# Reading an antibody interface, one swap at a time

The starting design is an antibody Fv that sits against a largely helical patch of a DUF982 domain-containing protein from Rhizobiaceae.

Target: MDPRYWSSCVHLRVPPNRLRKVRSTLQAAECLSEWPAAPGEAHLHAVRMCHAVLRHGAPRGVARDAFVLAAKEADIYMERRRRRRAN

Starting design: VH: EVQLVESGGGLVQPGGSLRLSCAASGFTYSNYSAHWVRQAPGKGLEWVAYIYFSSGNKYYADSVKGRFTISADTSKNTAYLQMNSLRAEDTAVYYCAREKVDEETDDYWIAYWGQGTLVTVSS VL: DIQMTQSPSSLSASVGDRVTITCRASQSVISYLAWYQQKPGKAPKLLIYSATSLQSGVPSRFSGSRSGTDFTLTISSLQPEDFATYYCQQDIMLPYTFGQGTKVEIK

Folding the sequences together gives this model.
Amino acid sequence: MDPRYWSSCVHLRVPPNRLRKVRSTLQAAECLSEWPAAPGEAHLHAVRMCHAVLRHGAPRGVARDAFVLAAKEADIYMERRRRRRAN
Amino acid sequence: EVQLVESGGGLVQPGGSLRLSCAASGFTYSNYSAHWVRQAPGKGLEWVAYIYFSSGNKYYADSVKGRFTISADTSKNTAYLQMNSLRAEDTAVYYCAREKVDEETDDYWIAYWGQGTLVTVSS
Amino acid sequence: DIQMTQSPSSLSASVGDRVTITCRASQSVISYLAWYQQKPGKAPKLLIYSATSLQSGVPSRFSGSRSGTDFTLTISSLQPEDFATYYCQQDIMLPYTFGQGTKVEIK
């Protein structure tokens, strides 16, 4: 699988009311560079993990996990899947 | 003073092998990485390979995967490029390049270059 | 892979001219873009890192800027020693990639 793309994307609610899908480590790094909240420990860790994947050849899974934690720290993480919805 | 010295270039026949070395001195960083960048005569720069010394993580350009192997000996502060199954299109000056690190921000960029070593692949 | 497209491929200019070289990334590289100068028979020399930061020892007539995925190297007043080939390079994502180069020649 292409290490730049994740098998499941991360959904964000970015203030003021924008929904965003993050599908790759590079997209995550871009989001982190324009972060809507004050950077905390999870944000710094996510930046480092994205760089480890993108610039140091590390496994892609570490970046997605770190990015989810950063999104939760910033209170912009959405825990929904499009196909899970009841019709 | 940071210095990078490449060696091991020369003339080799197609299908042959060469091993390039890049000896570094003057670095104060605890974490090291090395890049190989090549330039064919009259052409632009092409990134070739990367190694992160502490983890041994490696990455290769598609044009050299399976034929070239990057390695390092951290005790000698030296990176190597083993080049096998050489082709005429591998003819180039090979540069060793190393990163400068901002230890406050953990940011880094390629700042240091050796003078290059010429590899000629010709019948 | 991220493709870096430089323009122009060559240009002619006189000493004292303002010179602008552009580089476009095929996808976001954030600000992880470097500019190098290379003279014949010499190794590349770093001018700008992180899109806008001037490397130590590089004259202030060199500057870099970013607008989205478009990056610009500007030489405010060209000097005789600035006739060289210039390369951009992204360093956000392996494999790192260079632009094709821009040769700056004396008019």

Numbering runs sequentially along each chain. The light chain lies across target Leu26, Ala29, Glu30, His51 and Leu54, the heavy chain reaches Arg48, and both meet Arg55 and His56. All structures and binding effects here come from computer prediction, not laboratory measurement. Each step is compared with the baseline, the best design so far.

## Step 1: light-chain D91T

What happens when this CDR-L3 aspartate loses its charge?

Result: Predicted affinity holds steady, and the baseline stays. Thr91 gives up the salt bridge to target Arg55 but keeps the backbone hydrogen bond. Heavy-chain contacts shift from Arg55 and His56 toward Arg48 and His51, possibly compensating.

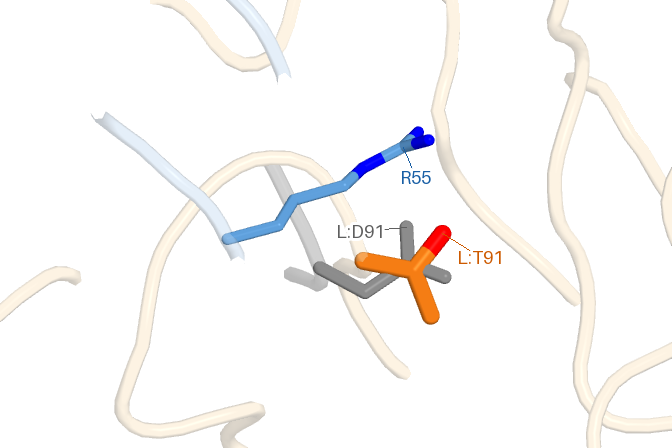
Light-chain D91T beside target Arg55, with the old side chain gray, the new one orange and target residues blue. Dashes in these pictures mark polar contacts in a single prediction; the description keeps to bonds found in a majority of the models.

## Step 2: light-chain I30L

How does leucine compare with isoleucine in CDR-L1?

Result: The swap is expected to reduce affinity and is dropped. Leu30 still rests against target Ala29 and Glu30 and also reaches Ser33. The contacts do not explain the loss.

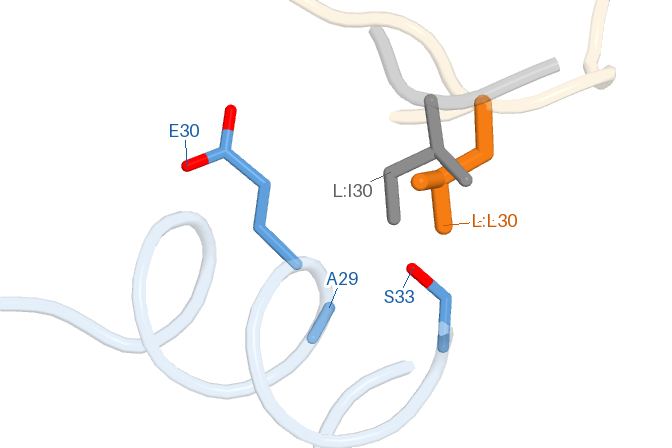
Light-chain I30L with target Ala29, Glu30 and Ser33.

## Step 3: light-chain Y32S

What does trading this CDR-L1 ring for serine do?

Result: Predicted binding is about the same, so Tyr32 stays. It hydrogen-bonds to target His51 and leans on His51 and Arg55, whereas serine only grazes Arg55. Heavy-chain CDR-H3 rearranges around Arg48 and His51, perhaps offsetting this.

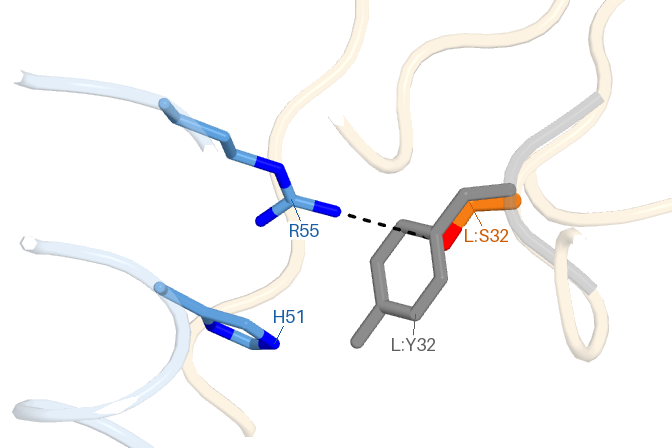
Light-chain Y32S with target His51 and Arg55.

## Step 4: heavy-chain N57D

How does an acid fare in place of this CDR-H2 amide?

Result: The design is predicted to bind worse, so Asn57 remains. Asparagine hydrogen-bonds to the backbone of target His56. Aspartate, which lacks the amide's donor group, merely brushes His56 and Ala58.

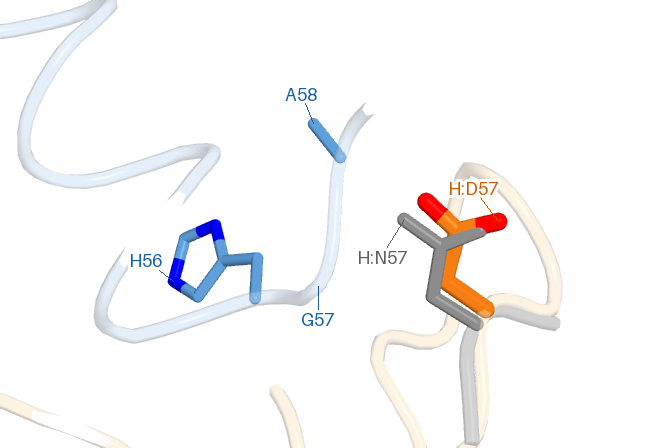
Heavy-chain N57D with target His56, Gly57 and Ala58.

## Step 5: light-chain L94Y

What follows from putting an aromatic ring at this CDR-L3 position?

Result: Predicted affinity decreases sharply, and the swap is discarded. Leu94 bonds backbone to backbone with target Leu54 and nestles against Arg55 and His56. The tyrosine variant cannot be placed reliably, so crowding is only a guess.

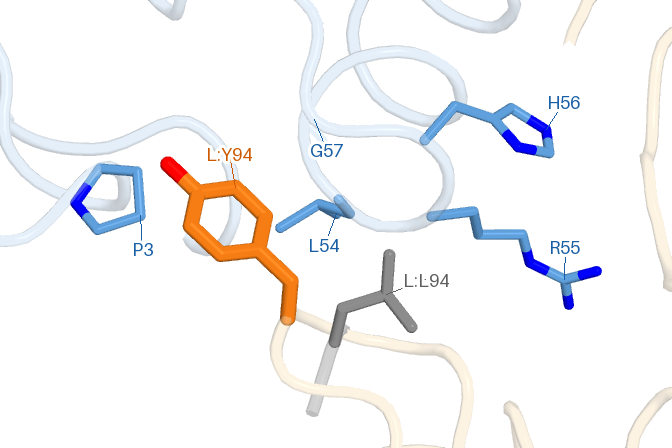
Light-chain L94Y with target Pro3, Leu54, Arg55, His56 and Gly57.

## Step 6: light-chain D91E

What does lengthening the CDR-L3 acid change?

Result: Expected affinity is essentially unchanged, as is the baseline. Glu91 keeps the backbone hydrogen bond to target Arg55 without the salt bridge, while light-chain Tyr96 engages that arginine. Together with step 1, this suggests the bridge is replaceable.

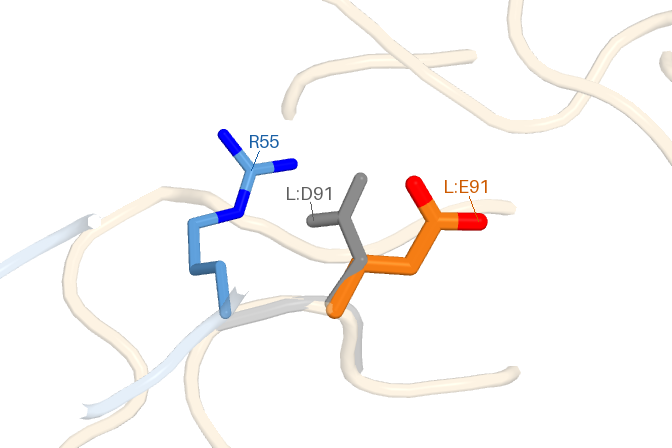
Light-chain D91E beside target Arg55.

## Step 7: heavy-chain N57S

How does a small, neutral side chain do here?

Result: The swap is predicted to leave binding about level and is not kept. Serine also loses the hydrogen bond to target His56. Aspartate's penalty therefore more likely reflects its charge than the missing bond.

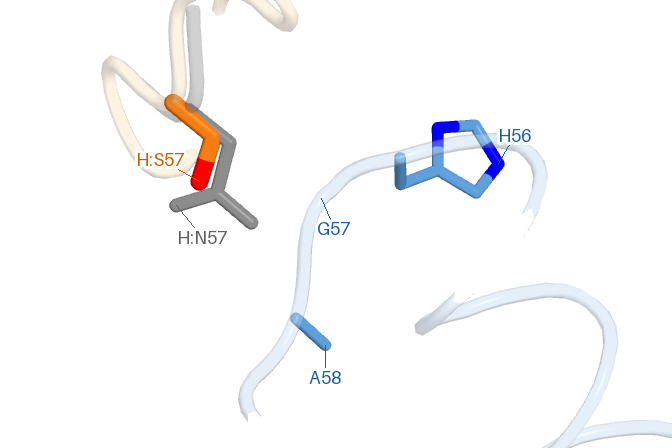
Heavy-chain N57S with target His56, Gly57 and Ala58.

## Step 8: light-chain Y32F

What happens when only the hydroxyl is removed?

Result: Predicted affinity hardly moves, and the baseline stands. Phe32 preserves the packing against target His51 and Arg55, so the lost hydrogen bond to His51 appears to contribute little.

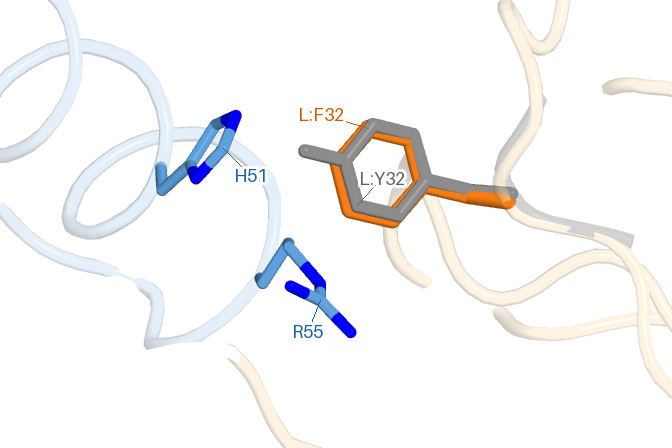
Light-chain Y32F with target His51 and Arg55.

## Step 9: heavy-chain Y108L

How does leucine compare with this CDR-H3 tyrosine?

Result: The variant is expected to be a weaker binder and is set aside. Leu108 holds on to target Arg55 but neither packs against nor hydrogen-bonds to His56. Heavy-chain Asp107 also loses its salt bridge to Arg55. That bridge and the His56 bond both vanish harmlessly in step 1, making lost ring packing the likelier cause.

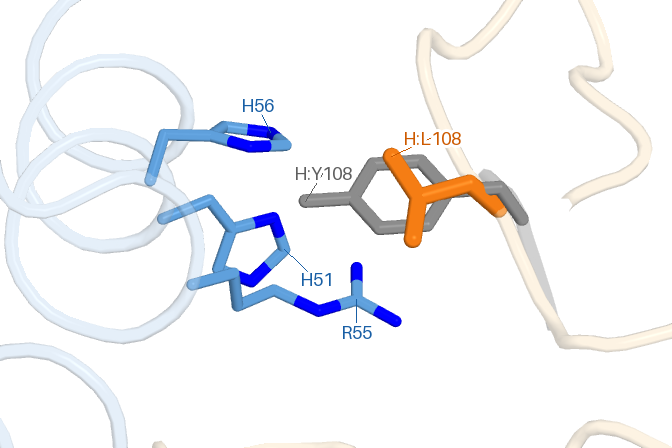
Heavy-chain Y108L with target His51, Arg55 and His56.

## Step 10: heavy-chain Y50H

What does a smaller ring do in CDR-H2?

Result: Predicted affinity increases, and His50 joins the baseline. Both rings lie against target His56. The more compact, polar histidine may fit better, but the contacts reveal no reason.

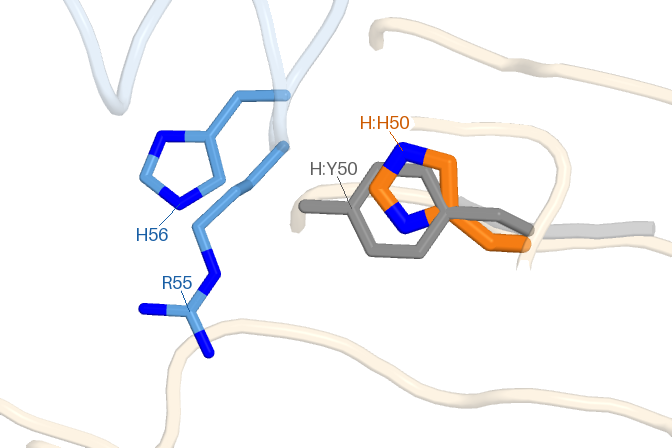
Heavy-chain Y50H with target Arg55 and His56.

## Step 11: heavy-chain D107S and Y108F, light-chain Y32F

What happens when an acid becomes serine and two tyrosines lose their hydroxyls?

Result: The combination is predicted to weaken binding, and none of it is kept. Both rings still pack, but their hydrogen bonds to the target disappear. Target Arg55 loses its salt bridges with heavy-chain position 107 and light-chain Asp91. These losses may add up, though no single swap can be blamed.

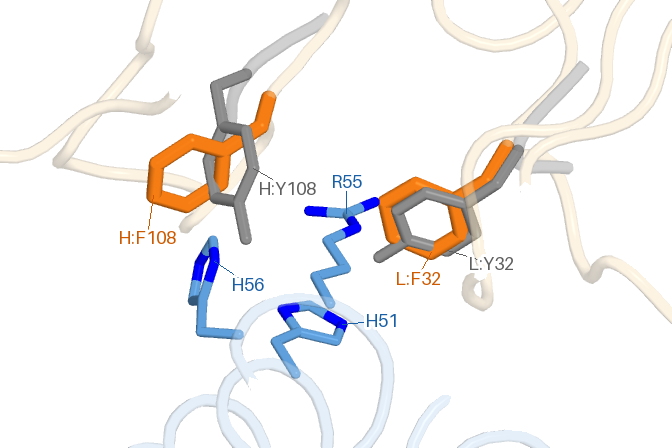
Heavy-chain Y108F and light-chain Y32F with target His51, Arg55 and His56.

## Step 12: light-chain Y96F

What does removing this CDR-L3 hydroxyl do?

Result: Expected affinity stays about even, so the baseline keeps Tyr96. Phenylalanine settles against target Arg55, which tyrosine only skims. Heavy-chain Asp107 and Tyr108 lose polar contacts, possibly cancelling any gain.

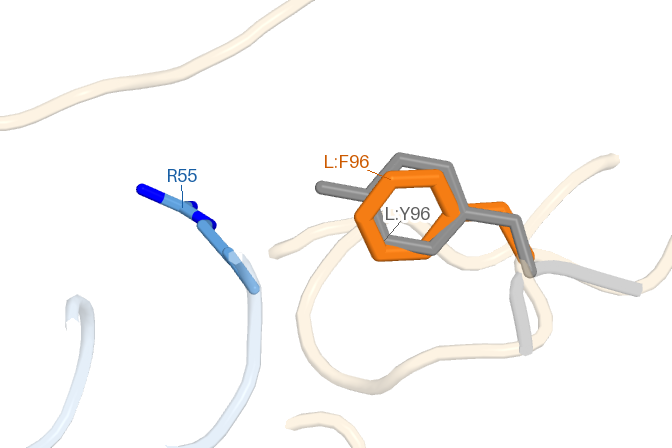
Light-chain Y96F beside target Arg55.

## Step 13: heavy-chain Y59V

How does valine fare in place of this CDR-H2 ring?

Result: The swap is expected to enhance affinity and enters the baseline. Tyr59 has no consistent target contact, and valine only brushes target Gly57. Light-chain Tyr96 gains a hydrogen bond to Arg55 while Leu94 leaves His56, so the benefit may come indirectly, from neighbors resettling.

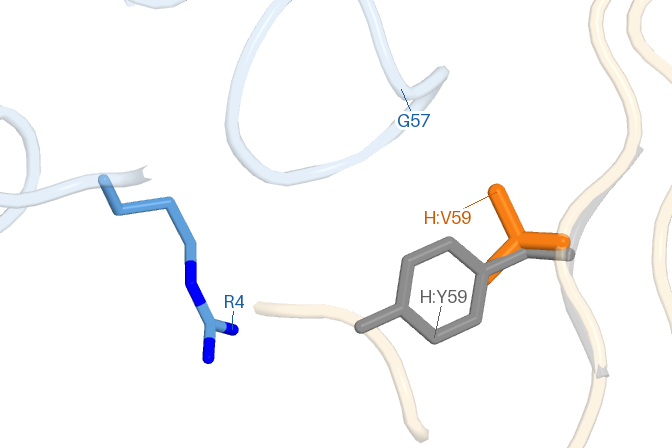
Heavy-chain Y59V with target Arg4 and Gly57.

## Step 14: heavy-chain E104I

What if this CDR-H3 acid becomes hydrophobic?

Result: Predicted binding shows no real change, and Glu104 stays. Neither side chain makes lasting contact with the target, which probably explains the indifference.

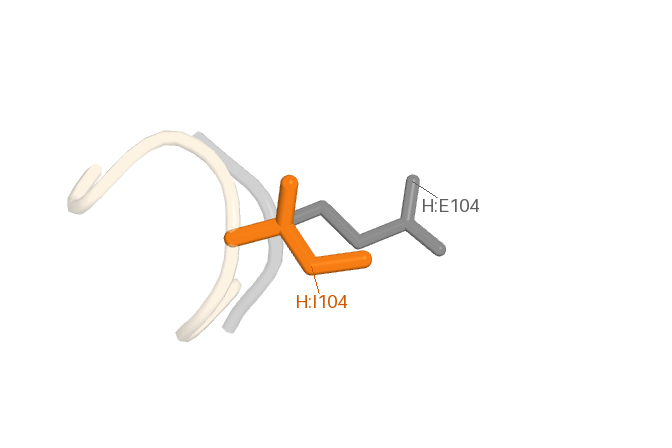
Heavy-chain E104I, with no target residue near enough to draw.

## Step 15: light-chain L94Q

How does a polar amide compare with this leucine?

Result: Predicted affinity decreases, so the baseline keeps leucine. Gln94 retains the backbone bond to target Leu54 and the packing against Arg55, and adds a hydrogen bond to Arg55's backbone. It loses a backbone bond that Leu94 now makes to Arg4, which may outweigh the addition in this setting.

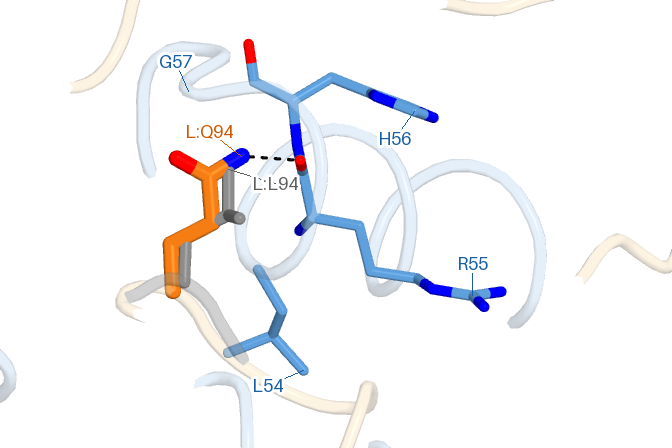
Light-chain L94Q with target Leu54, Arg55, His56 and Gly57.

## Step 16: heavy-chain E103R, light-chain L94Q and Y96F

What happens when a CDR-H3 charge reversal accompanies two CDR-L3 swaps?

Result: The design is predicted to bind better, and all three swaps enter the baseline. Heavy-chain Arg103 bonds through its backbone to target Arg48, where glutamate had no stable contact. Light-chain Gln94 keeps only its backbone link to Leu54, and Phe96 trades a hydrogen bond to Arg55 for packing.

Nearby, heavy-chain Glu99 forms a salt bridge with Arg55, and Asn57 and Val59 close against His56, while Tyr108 loses its bond to that histidine. The gain seems to reflect a joint rearrangement, and this step cannot divide the credit.

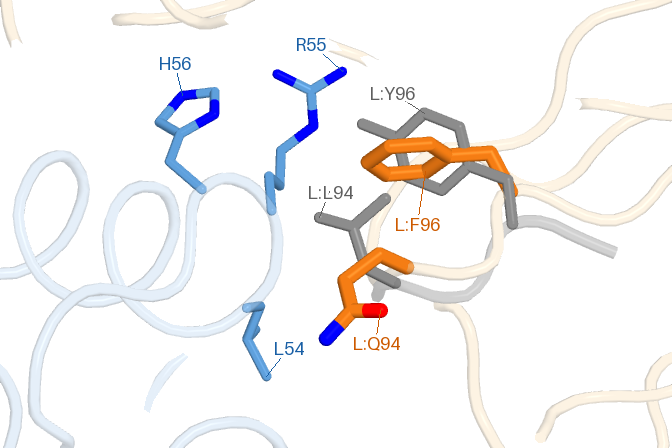
Light-chain L94Q and Y96F with target Leu54, Arg55 and His56.

## Step 17: light-chain F96Y

What does restoring the hydroxyl do in this setting?

Result: The variant is expected to be a much weaker binder, so Phe96 stays. Tyrosine only skims target Arg55. The heavy-chain Glu99 salt bridge and the Asn57 and Val59 packing on His56 disappear, although some older contacts return. Phenylalanine, neutral in step 12, appears essential to this newer arrangement.

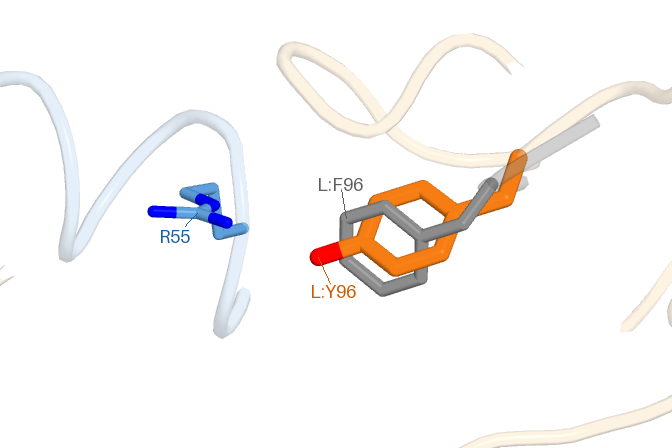
Light-chain F96Y beside target Arg55.

## The final design

The best design comes from step 16 and carries heavy-chain Y50H, Y59V and E103R with light-chain L94Q and Y96F. It is predicted to bind far better than the start, with a confidently modelled interface.

Final design: VH: EVQLVESGGGLVQPGGSLRLSCAASGFTYSNYSAHWVRQAPGKGLEWVAHIYFSSGNKVYADSVKGRFTISADTSKNTAYLQMNSLRAEDTAVYYCAREKVDRETDDYWIAYWGQGTLVTVSS VL: DIQMTQSPSSLSASVGDRVTITCRASQSVISYLAWYQQKPGKAPKLLIYSATSLQSGVPSRFSGSRSGTDFTLTISSLQPEDFATYYCQQDIMQPFTFGQGTKVEIK

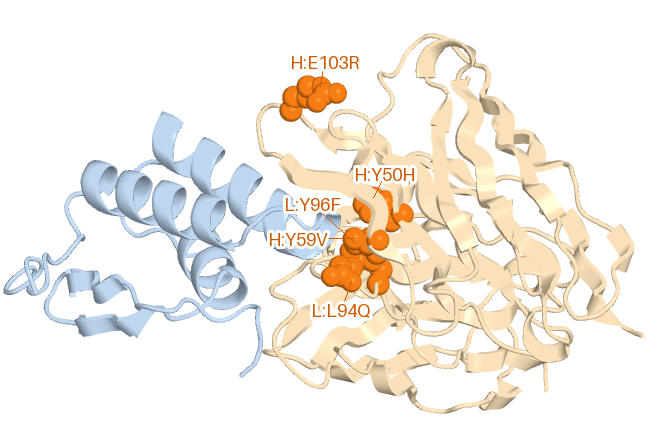
The final complex, with the target pale blue, the binder pale orange and side chains that differ from the start as orange spheres.

## What this target wants

The predictions favor an interface centered on target Arg55 and His56. Arg55 takes aromatic packing from light-chain Phe96 and heavy-chain Tyr108, with heavy-chain Glu99 supplying an opposite charge. His56 meets heavy-chain Tyr52, Asn57 and Val59. In that loop, the models prefer a neutral residue at 57, histidine over tyrosine at 50, and valine over tyrosine at 59.

Around this center, heavy-chain Asp106 engages target Arg48 and His51, and light-chain Ile30 covers Ala29 and Glu30. Target Leu54 receives hydrophobic contact from light-chain Ile92 and Met93 and a backbone bond from position 94, where glutamine does well only alongside the other step 16 swaps. Light-chain positions 32 and 91 and heavy-chain 104 tolerate the single swaps tried.

The predictions disfavor leucine at light-chain 30 or heavy-chain 108, aspartate at heavy-chain 57, and stripping several polar contacts at once. They weigh most heavily against tyrosine at light-chain 94 and, in the final arrangement, at light-chain 96.